Student: The target is the B5 domain of the phenylalanine--tRNA ligase beta subunit from Porphyromonas gingivalis: LKPHLISLSFEKVNSVIGRTIEPEMVRSILNSLEIRISKEEDGVMTLEVPRYRTDVTRDVDVIEEIMRIYGYNQVEL

The starting antibody Fv, numbered sequentially along each chain, is: VH: QVQLQESGPGLVKPSQTLSLTCSFSGFSFTNILIALGWIRQPSGKGLEWLAYIYPSDWKFYNPSLKSRLTISKDTSKNQVSLKITSVTAADTAVYFCARTFNGVFLYWGQGTLVTVSS VL: DIQMTQSTSSLSASVGDRVTITCRASQRVGDNLAWYQQKPGKAVKLLIYYADELYSGVPSRFSGSGSGTDYTLTISSLQQEDFATYFCQQSYNSPLTFGQGTKLEIK

Predicted structure:
């Protein structure tokens, strides 16, 4: 009915990835996952996750999705 | 091999809209971590980032110019375009198309000069 | 906005010299710092990314370093082809910003 709401900070994303990721890249990844940022305050995002993603219910689940996309699409410089 | 080529009008009159096109080849614009964008350089001056766009159609603009900028893409033509409205002499510059990953601009076009003059 | 300052706009040097170009950020940018080379009539080239990582195909005489807000590009033994303008750039926060450039000229 309504999407799942999950809080996720940019700091935690960066910590797990191990490098400061440009915030716009994080937003682009979330957009590709159909995850909407409904609010952003003090570096913490409130995320709306579609109900069909029953496997994504916690911030660590979102991070796993970000990591998968980042790893798969990473360009060696 | 990645190639980027800018195309522009050369000369634009003040108050008109400047339209630029970047044609790219050597990659598909499908990697969601890759963005394409525009950087300009007025004669004898530094580089100024203008905008970039992701394959997801997510767009980011330099706030100082945002009200005058529109970036768009046409995936079927392998093109990214920039429009700048209400141009003045201050918009005279060489305009570069560039590809970025995590804010690093690895690939640049040769640039195209646009002069704003009566 | 994060301002990037290259305090030296022009620097004269001879082939064989060790050259250091500096860049200061108005706030900490971590390793989100890149260096570029620009020659007239040529595409801009990436030299260094993530503050100290040498881009593939760039000669090993180029190196980058930095701490806090201060970053340097070093050319250990200047070659004829190195006379160009060098820009630093931060990608820590929007808008992406560049230093004003340092032109390296023949002495």

Tutor: All structures and binding changes here are computed predictions, not measurements.

Student: Valine in place of heavy-chain Phe105: keep or toss?

Tutor: Keep; predicted binding improves greatly, and this becomes the working design. Neither residue steadily touches the target, so the smaller side chain may act by letting CDR-H3 settle differently. Heavy-chain Tyr54 gains hydrogen bonds to target Glu22 and the Met25 backbone, and the heavy-chain Ser56 backbone gains one to target Asn31.

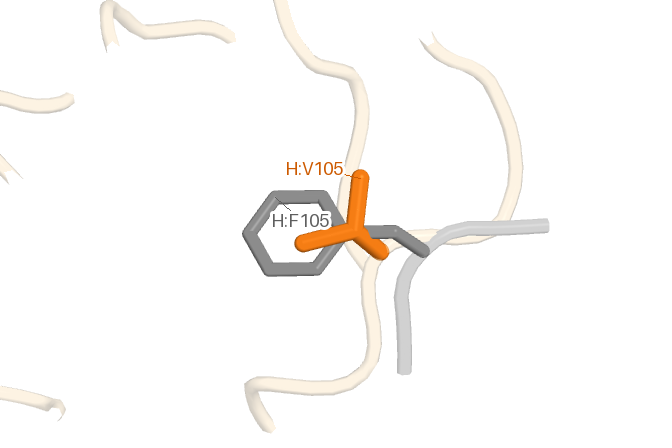
Valine (orange) in place of heavy-chain Phe105 (gray), with target residues, blue in other close-ups, too distant to draw. Only one of the repeated predictions is pictured each time, with dashes for its possible hydrogen bonds; a bond that most other predictions lack is treated as absent in the text.

Student: Does leucine in place of heavy-chain Trp58 improve binding, or is it a liability?

Tutor: It's a predicted liability, so tryptophan stays. Leucine preserves this CDR-H2 position's packing against target Arg27 and Ser28, but loses the Asn31 contact and cannot replace the ring's hydrogen bond to Glu24.

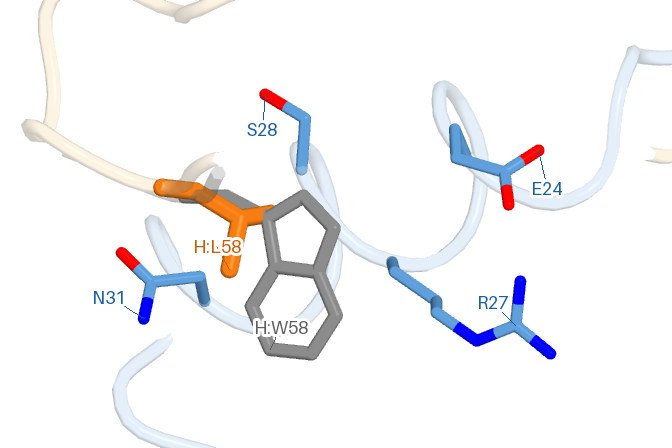
Leucine in place of heavy-chain Trp58, with target Glu24, Arg27, Ser28 and Asn31.

Student: Is a variant with tryptophan in place of heavy-chain Tyr54 and tyrosine in place of heavy-chain Phe60 likely to gain or lose affinity?

Tutor: Likely neither; predicted affinity holds, and the working design stands. Tryptophan loses Tyr54's hydrogen bonds but covers the same target residues, while either ring at 60 rests against target Glu24. Preserved aromatic packing may suffice.

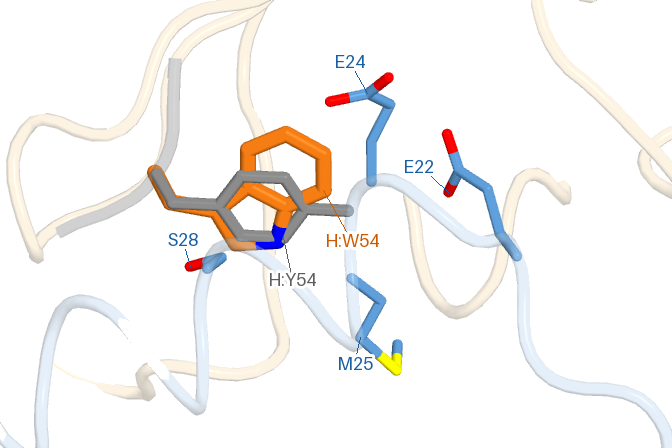
Tryptophan in place of heavy-chain Tyr54, with target Glu22, Glu24, Met25 and Ser28.

Student: Is tyrosine in place of heavy-chain Leu33, with asparagine in place of heavy-chain Gly103, deleterious?

Tutor: Yes, severely, in the prediction. Leu33 nestles among target Met25, Ile29, Tyr70 and Asn73, and Gly103 grazes target Glu22. Larger residues might crowd either spot, but no reliable bound structure emerges to show it.

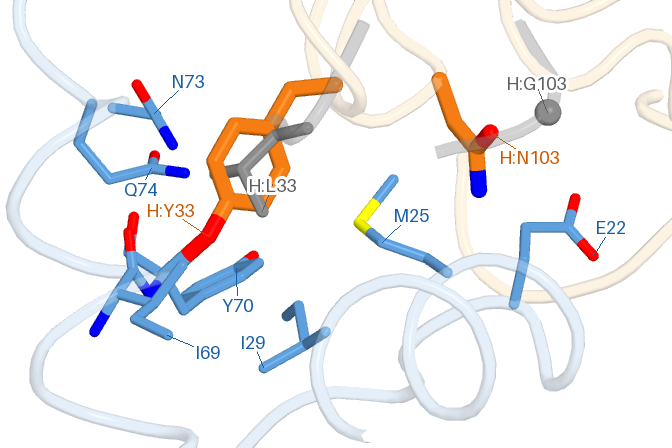
Tyrosine and asparagine in place of heavy-chain Leu33 and Gly103, with target Glu22, Met25, Ile29, Tyr70 and Asn73.

Student: Would asparagine in place of heavy-chain Ser56, heavy-chain Thr100 and light-chain Asp31, plus threonine in place of light-chain Pro95, be a gain or a loss?

Tutor: A large predicted loss, with uncertain placement. Asparagine cannot reproduce Asp31's salt bridge to target Arg19. However, Ser56 also bonds to the target, and Thr100 and Pro95 may shape their loops, so blame cannot be assigned.

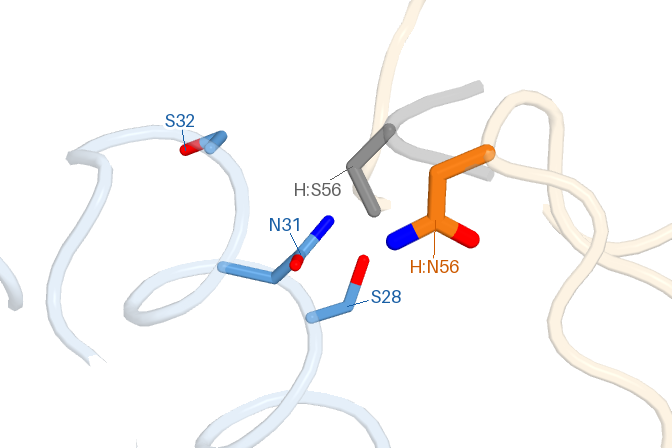
Asparagine in place of heavy-chain Ser56, with target Ser28, Asn31 and Ser32.

Student: Methionine in place of light-chain Asn93: keep or toss?

Tutor: Toss; modelled binding worsens slightly. Both residues only brush target Pro23 from CDR-L3, so the contacts don't explain it.

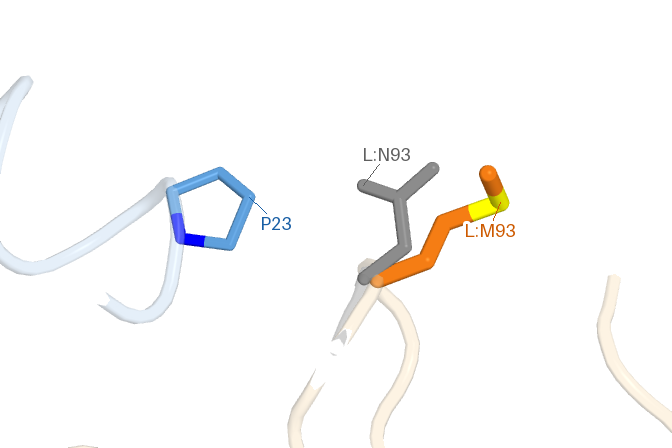
Methionine in place of light-chain Asn93, with target Pro23.

Student: Does valine in place of heavy-chain Ile34, with isoleucine in place of light-chain Val29, help or hurt?

Tutor: It hurts predicted binding. The shorter residue at 34 meets target Glu76 instead of Val75, and heavy-chain Phe101 also loses Val75. That hydrophobic packing may outweigh a new salt bridge from heavy-chain Arg99 to Glu76, though light-chain position 29 could contribute indirectly.

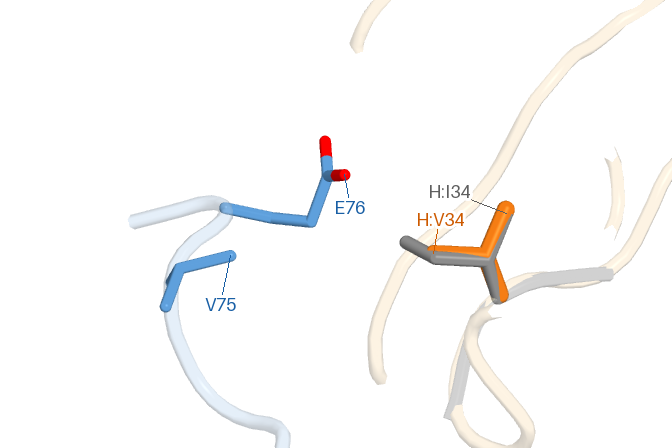
Valine in place of heavy-chain Ile34, with target Val75 and Glu76.

Student: Assess whether aspartate in place of heavy-chain Ser56 is likely to gain or lose affinity.

Tutor: It is expected to lose a great deal. Serine hydrogen-bonds to target Ser28, bonds through its backbone to target Asn31 and touches Ser32 on the same helix. A negative charge may be costly to bury there, though the variant's position is unresolved.

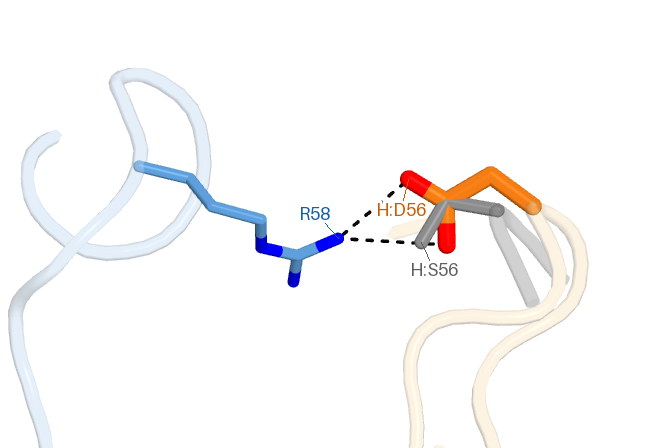
Aspartate in place of heavy-chain Ser56, with target Arg58 and the old binder overlaid on the new pose.

Student: In the heavy chain, are tryptophan in place of Tyr54, glycine in place of Pro55, tyrosine in place of Phe60 and alanine in place of Val104 deleterious together?

Tutor: Yes, predicted binding falls sharply. Heavy-chain Asn102 loses its hold on target Thr20 and Ile21. The aromatic pair was neutral by itself, which points to the additions at 55 and 104. Neither steadily contacts the target, so they may remove support for the loops.

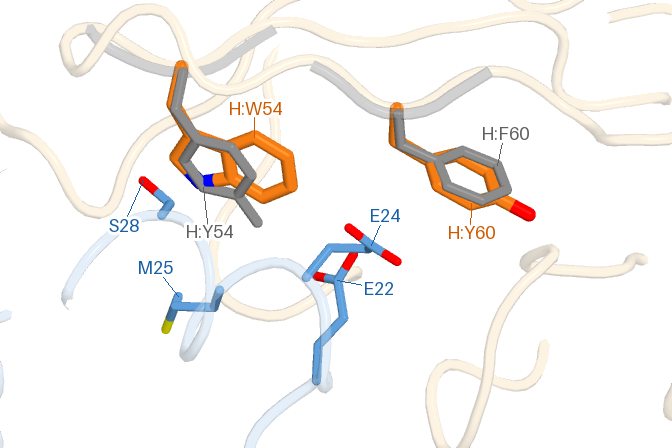
Tryptophan and tyrosine in place of heavy-chain Tyr54 and Phe60, with target Glu22, Glu24, Met25 and Ser28.

Student: Would aspartate in place of heavy-chain Ser56, with phenylalanine in place of heavy-chain Leu106, be a gain or a loss?

Tutor: A large computed loss, without a dependable bound arrangement. Leu106 normally touches target Leu77, but aspartate alone is already very damaging, so phenylalanine's own effect is unclear.

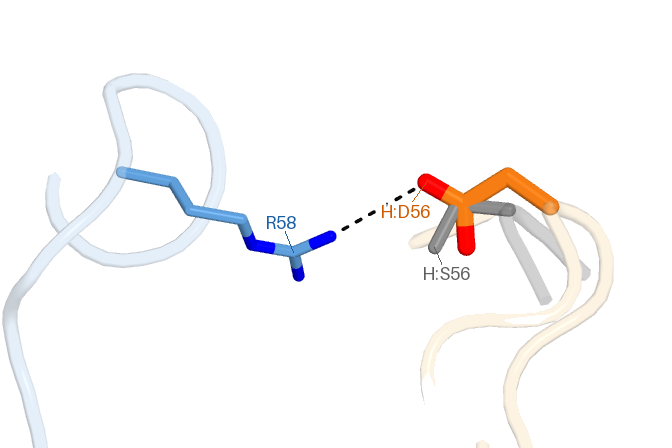
Aspartate in place of heavy-chain Ser56, with target Arg58 and the old binder superimposed on the new pose.

Student: Isoleucine in place of heavy-chain Phe101 and arginine in place of light-chain Ser91: keep or toss?

Tutor: Toss; predicted binding is far worse, and the complex is uncertain. Phe101 spans target Met25, Val75 and Leu77, while Ser91 skims target Glu22. Losing the broad ring, accommodating a long arginine, or both could be responsible.

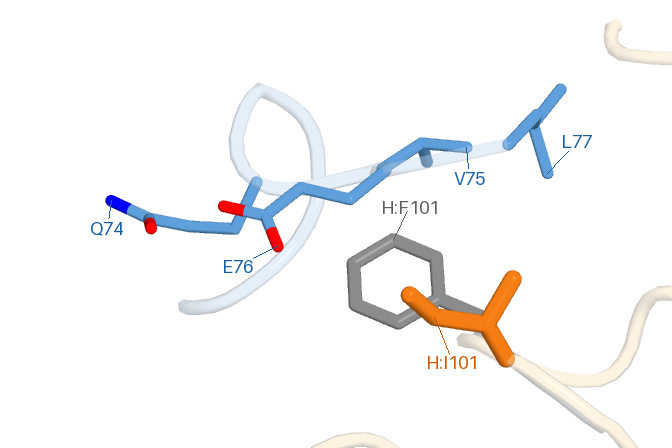
Isoleucine in place of heavy-chain Phe101, with target Gln74 through Leu77 and the old binder overlaid on the new pose.

Student: Does leucine in place of heavy-chain Ser56, with glutamine in place of light-chain Asn32, improve binding, or is it a liability?

Tutor: It improves predicted binding, and both join the working design. Leucine gives up serine's hydrogen bonds but still lies against target Ser32. The longer glutamine trades a bond to the target's Thr20 backbone for one to Arg19. Heavy-chain Phe101 also regains target Tyr70 and Gln74. Neither replacement can claim sole credit.

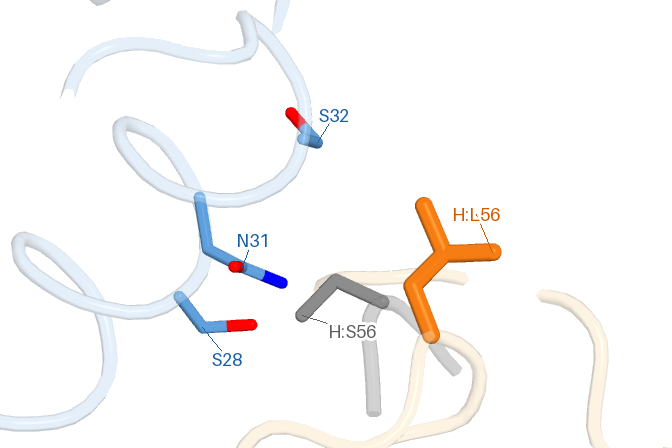
Leucine in place of heavy-chain Ser56, with target Ser28, Asn31 and Ser32.

Student: Is asparagine in place of heavy-chain Leu56 likely to gain or lose affinity?

Tutor: Likely neither; modelled affinity holds, and leucine stays. Asparagine exchanges packing for hydrogen bonds to target Ser28 and Ser32. Since it resembles aspartate in size, this suggests that aspartate's problem is charge.

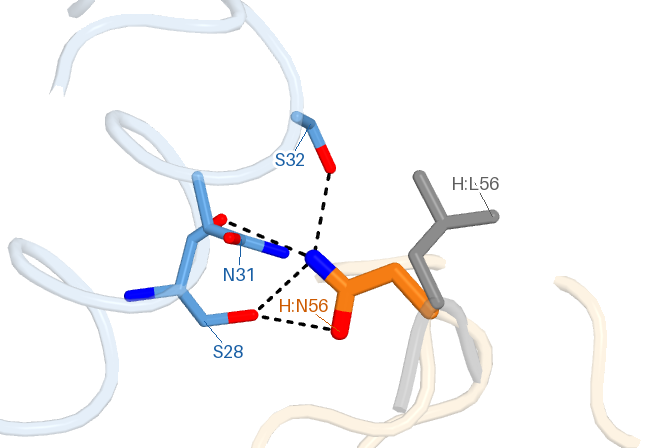
Asparagine in place of heavy-chain Leu56, with target Ser28, Asn31 and Ser32.

Student: Is valine in place of heavy-chain Ile32, with leucine in place of heavy-chain Trp58, deleterious?

Tutor: No, it is predicted to be neutral, and is not adopted. Leucine again loses target Glu24 and Asn31. Valine leaves target Ile69 for Ser32, and its backbone bonds to target Ser28. That may offset the missing tryptophan, although the working design has also changed since leucine appeared alone.

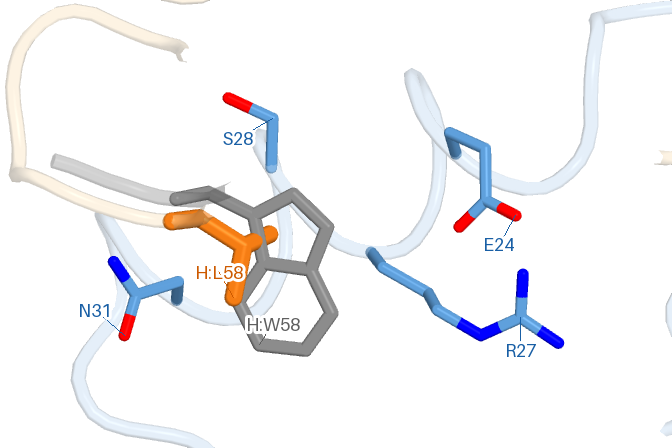
Leucine in place of heavy-chain Trp58, with target Glu24, Arg27, Ser28 and Asn31.

Student: Take serine in place of heavy-chain Leu33, glutamine in place of heavy-chain Trp58, lysine in place of light-chain Gln32 and histidine in place of light-chain Ser94. A gain or a loss?

Tutor: A large predicted loss, with no trustworthy placement. Two major packing residues become smaller and polar, lysine may repel target Arg19, and Ser94's bond to target Glu24 is at risk. Any of these could contribute.

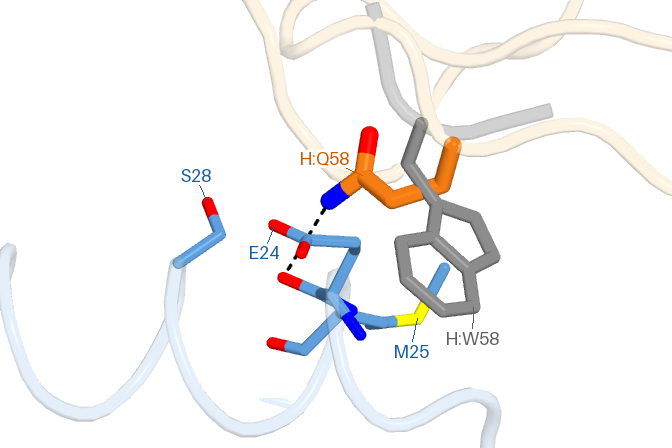
Glutamine in place of heavy-chain Trp58, with target Glu24, Met25 and Ser28 and the old binder overlaid on the new pose.

Student: Phenylalanine in place of heavy-chain Ile32 and isoleucine in place of light-chain Tyr49: keep or toss?

Tutor: Toss; computed binding worsens. Phenylalanine retains target Ile69 and adds Ser32, but isoleucine scarcely reaches target Leu77, which the framework tyrosine covered. Lost packing there or extra bulk in CDR-H1 may be the cause.

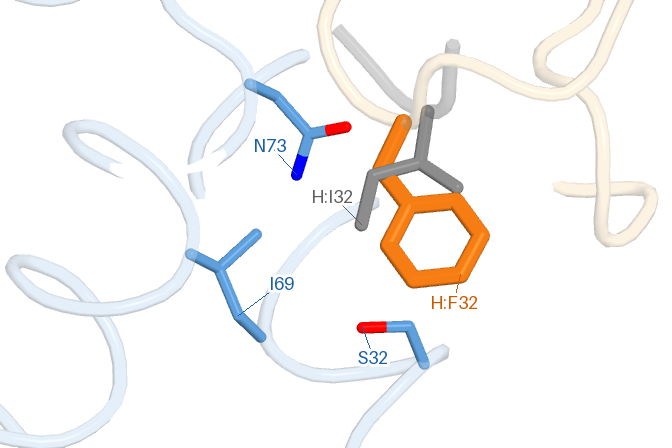
Phenylalanine in place of heavy-chain Ile32, with target Ser32, Ile69 and Asn73.

Student: Consider valine in place of both heavy-chain Ile32 and Leu106, arginine in place of light-chain Tyr55 and glycine in place of light-chain Ser91. An improvement or a liability?

Tutor: A predicted improvement; all four enter the working design. Val32 again touches target Ser32 and makes a backbone bond to Ser28. Arginine replaces packing against target Leu77 with a hydrogen bond to its backbone, while Val106 and Gly91 hardly meet the target. Their separate contributions are unresolved.

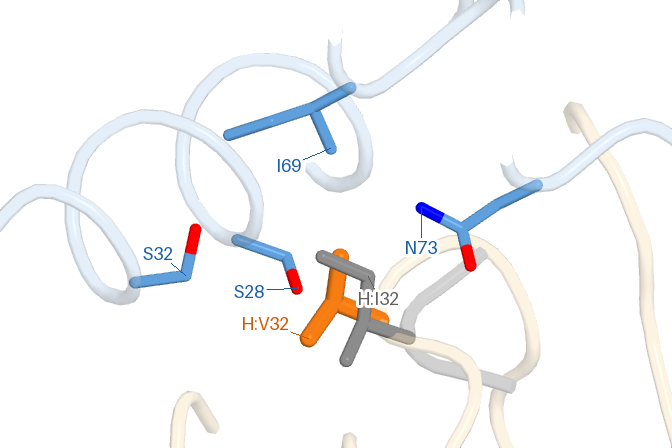
Valine in place of heavy-chain Ile32, with target Ser28, Ser32, Ile69 and Asn73.

Student: Assess whether phenylalanine in place of heavy-chain Tyr54 is likely to gain or lose affinity.

Tutor: Affinity is expected to hold, and tyrosine stays. Removing the hydroxyl costs bonds to target Glu22 and the Met25 backbone, yet the ring still covers Glu24, Met25 and Ser28. As with tryptophan, packing seems to matter most.

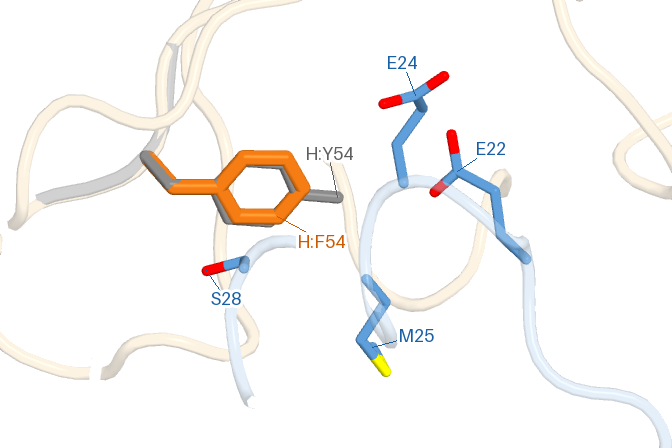
Phenylalanine in place of heavy-chain Tyr54, with target Glu22, Glu24, Met25 and Ser28.

Student: Is tyrosine in place of light-chain Arg55 deleterious?

Tutor: No, it is modelled as neutral, so arginine remains. Packing against target Leu77 returns as the hydrogen bond goes, suggesting that the earlier gain does not depend on arginine.

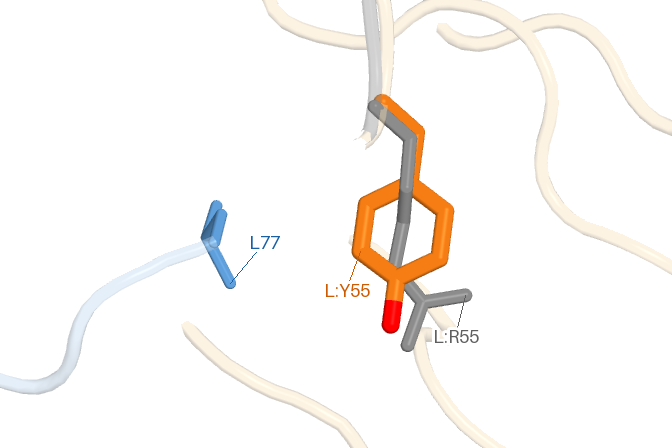
Tyrosine in place of light-chain Arg55, with target Leu77.

Student: Which design ranks best overall?

Tutor: The one carrying heavy-chain Val32, Leu56, Val105 and Val106 with light-chain Gln32, Arg55 and Gly91, predicted to bind far better than the start: VH: QVQLQESGPGLVKPSQTLSLTCSFSGFSFTNVLIALGWIRQPSGKGLEWLAYIYPLDWKFYNPSLKSRLTISKDTSKNQVSLKITSVTAADTAVYFCARTFNGVVVYWGQGTLVTVSS VL: DIQMTQSTSSLSASVGDRVTITCRASQRVGDQLAWYQQKPGKAVKLLIYYADELRSGVPSRFSGSGSGTDYTLTISSLQQEDFATYFCQQGYNSPLTFGQGTKLEIK

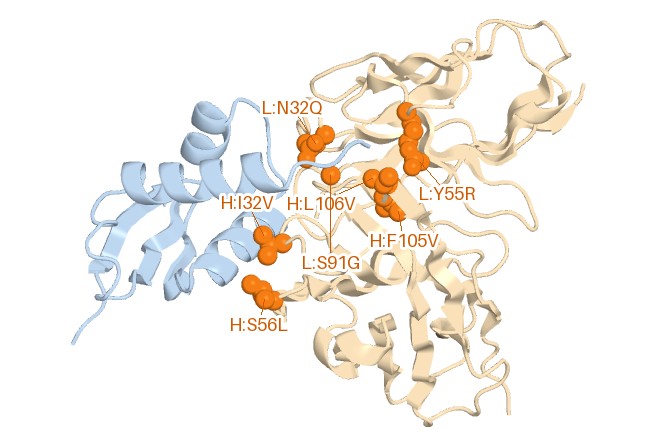
The final complex, with the target pale blue, the binder pale orange and side chains differing from the start as orange spheres.

Student: What does this target want from a binder?

Tutor: The predictions favor a hydrophobic center, with heavy-chain Leu33 and Phe101 around target Met25, and heavy-chain Ile34 and light-chain Tyr49 against target Val75 and Leu77. Heavy-chain aromatics at 52, 54, 58 and 60 cover the target from Glu22 to Asn31, with some freedom of ring at 54. Polar residues hold the adjoining loop: light-chain Asp31 and Gln32 engage target Arg19, and heavy-chain Asn102 bonds to the target backbone.

In the heavy chain, they also favor valine over phenylalanine at 105, despite no steady contact, and an uncharged residue at 56. They argue against aspartate there, against leucine alone at 58 and, less certainly because the replacements came in groups, against disturbing Leu33, Phe101 or likely loop supports such as Pro55 and Val104.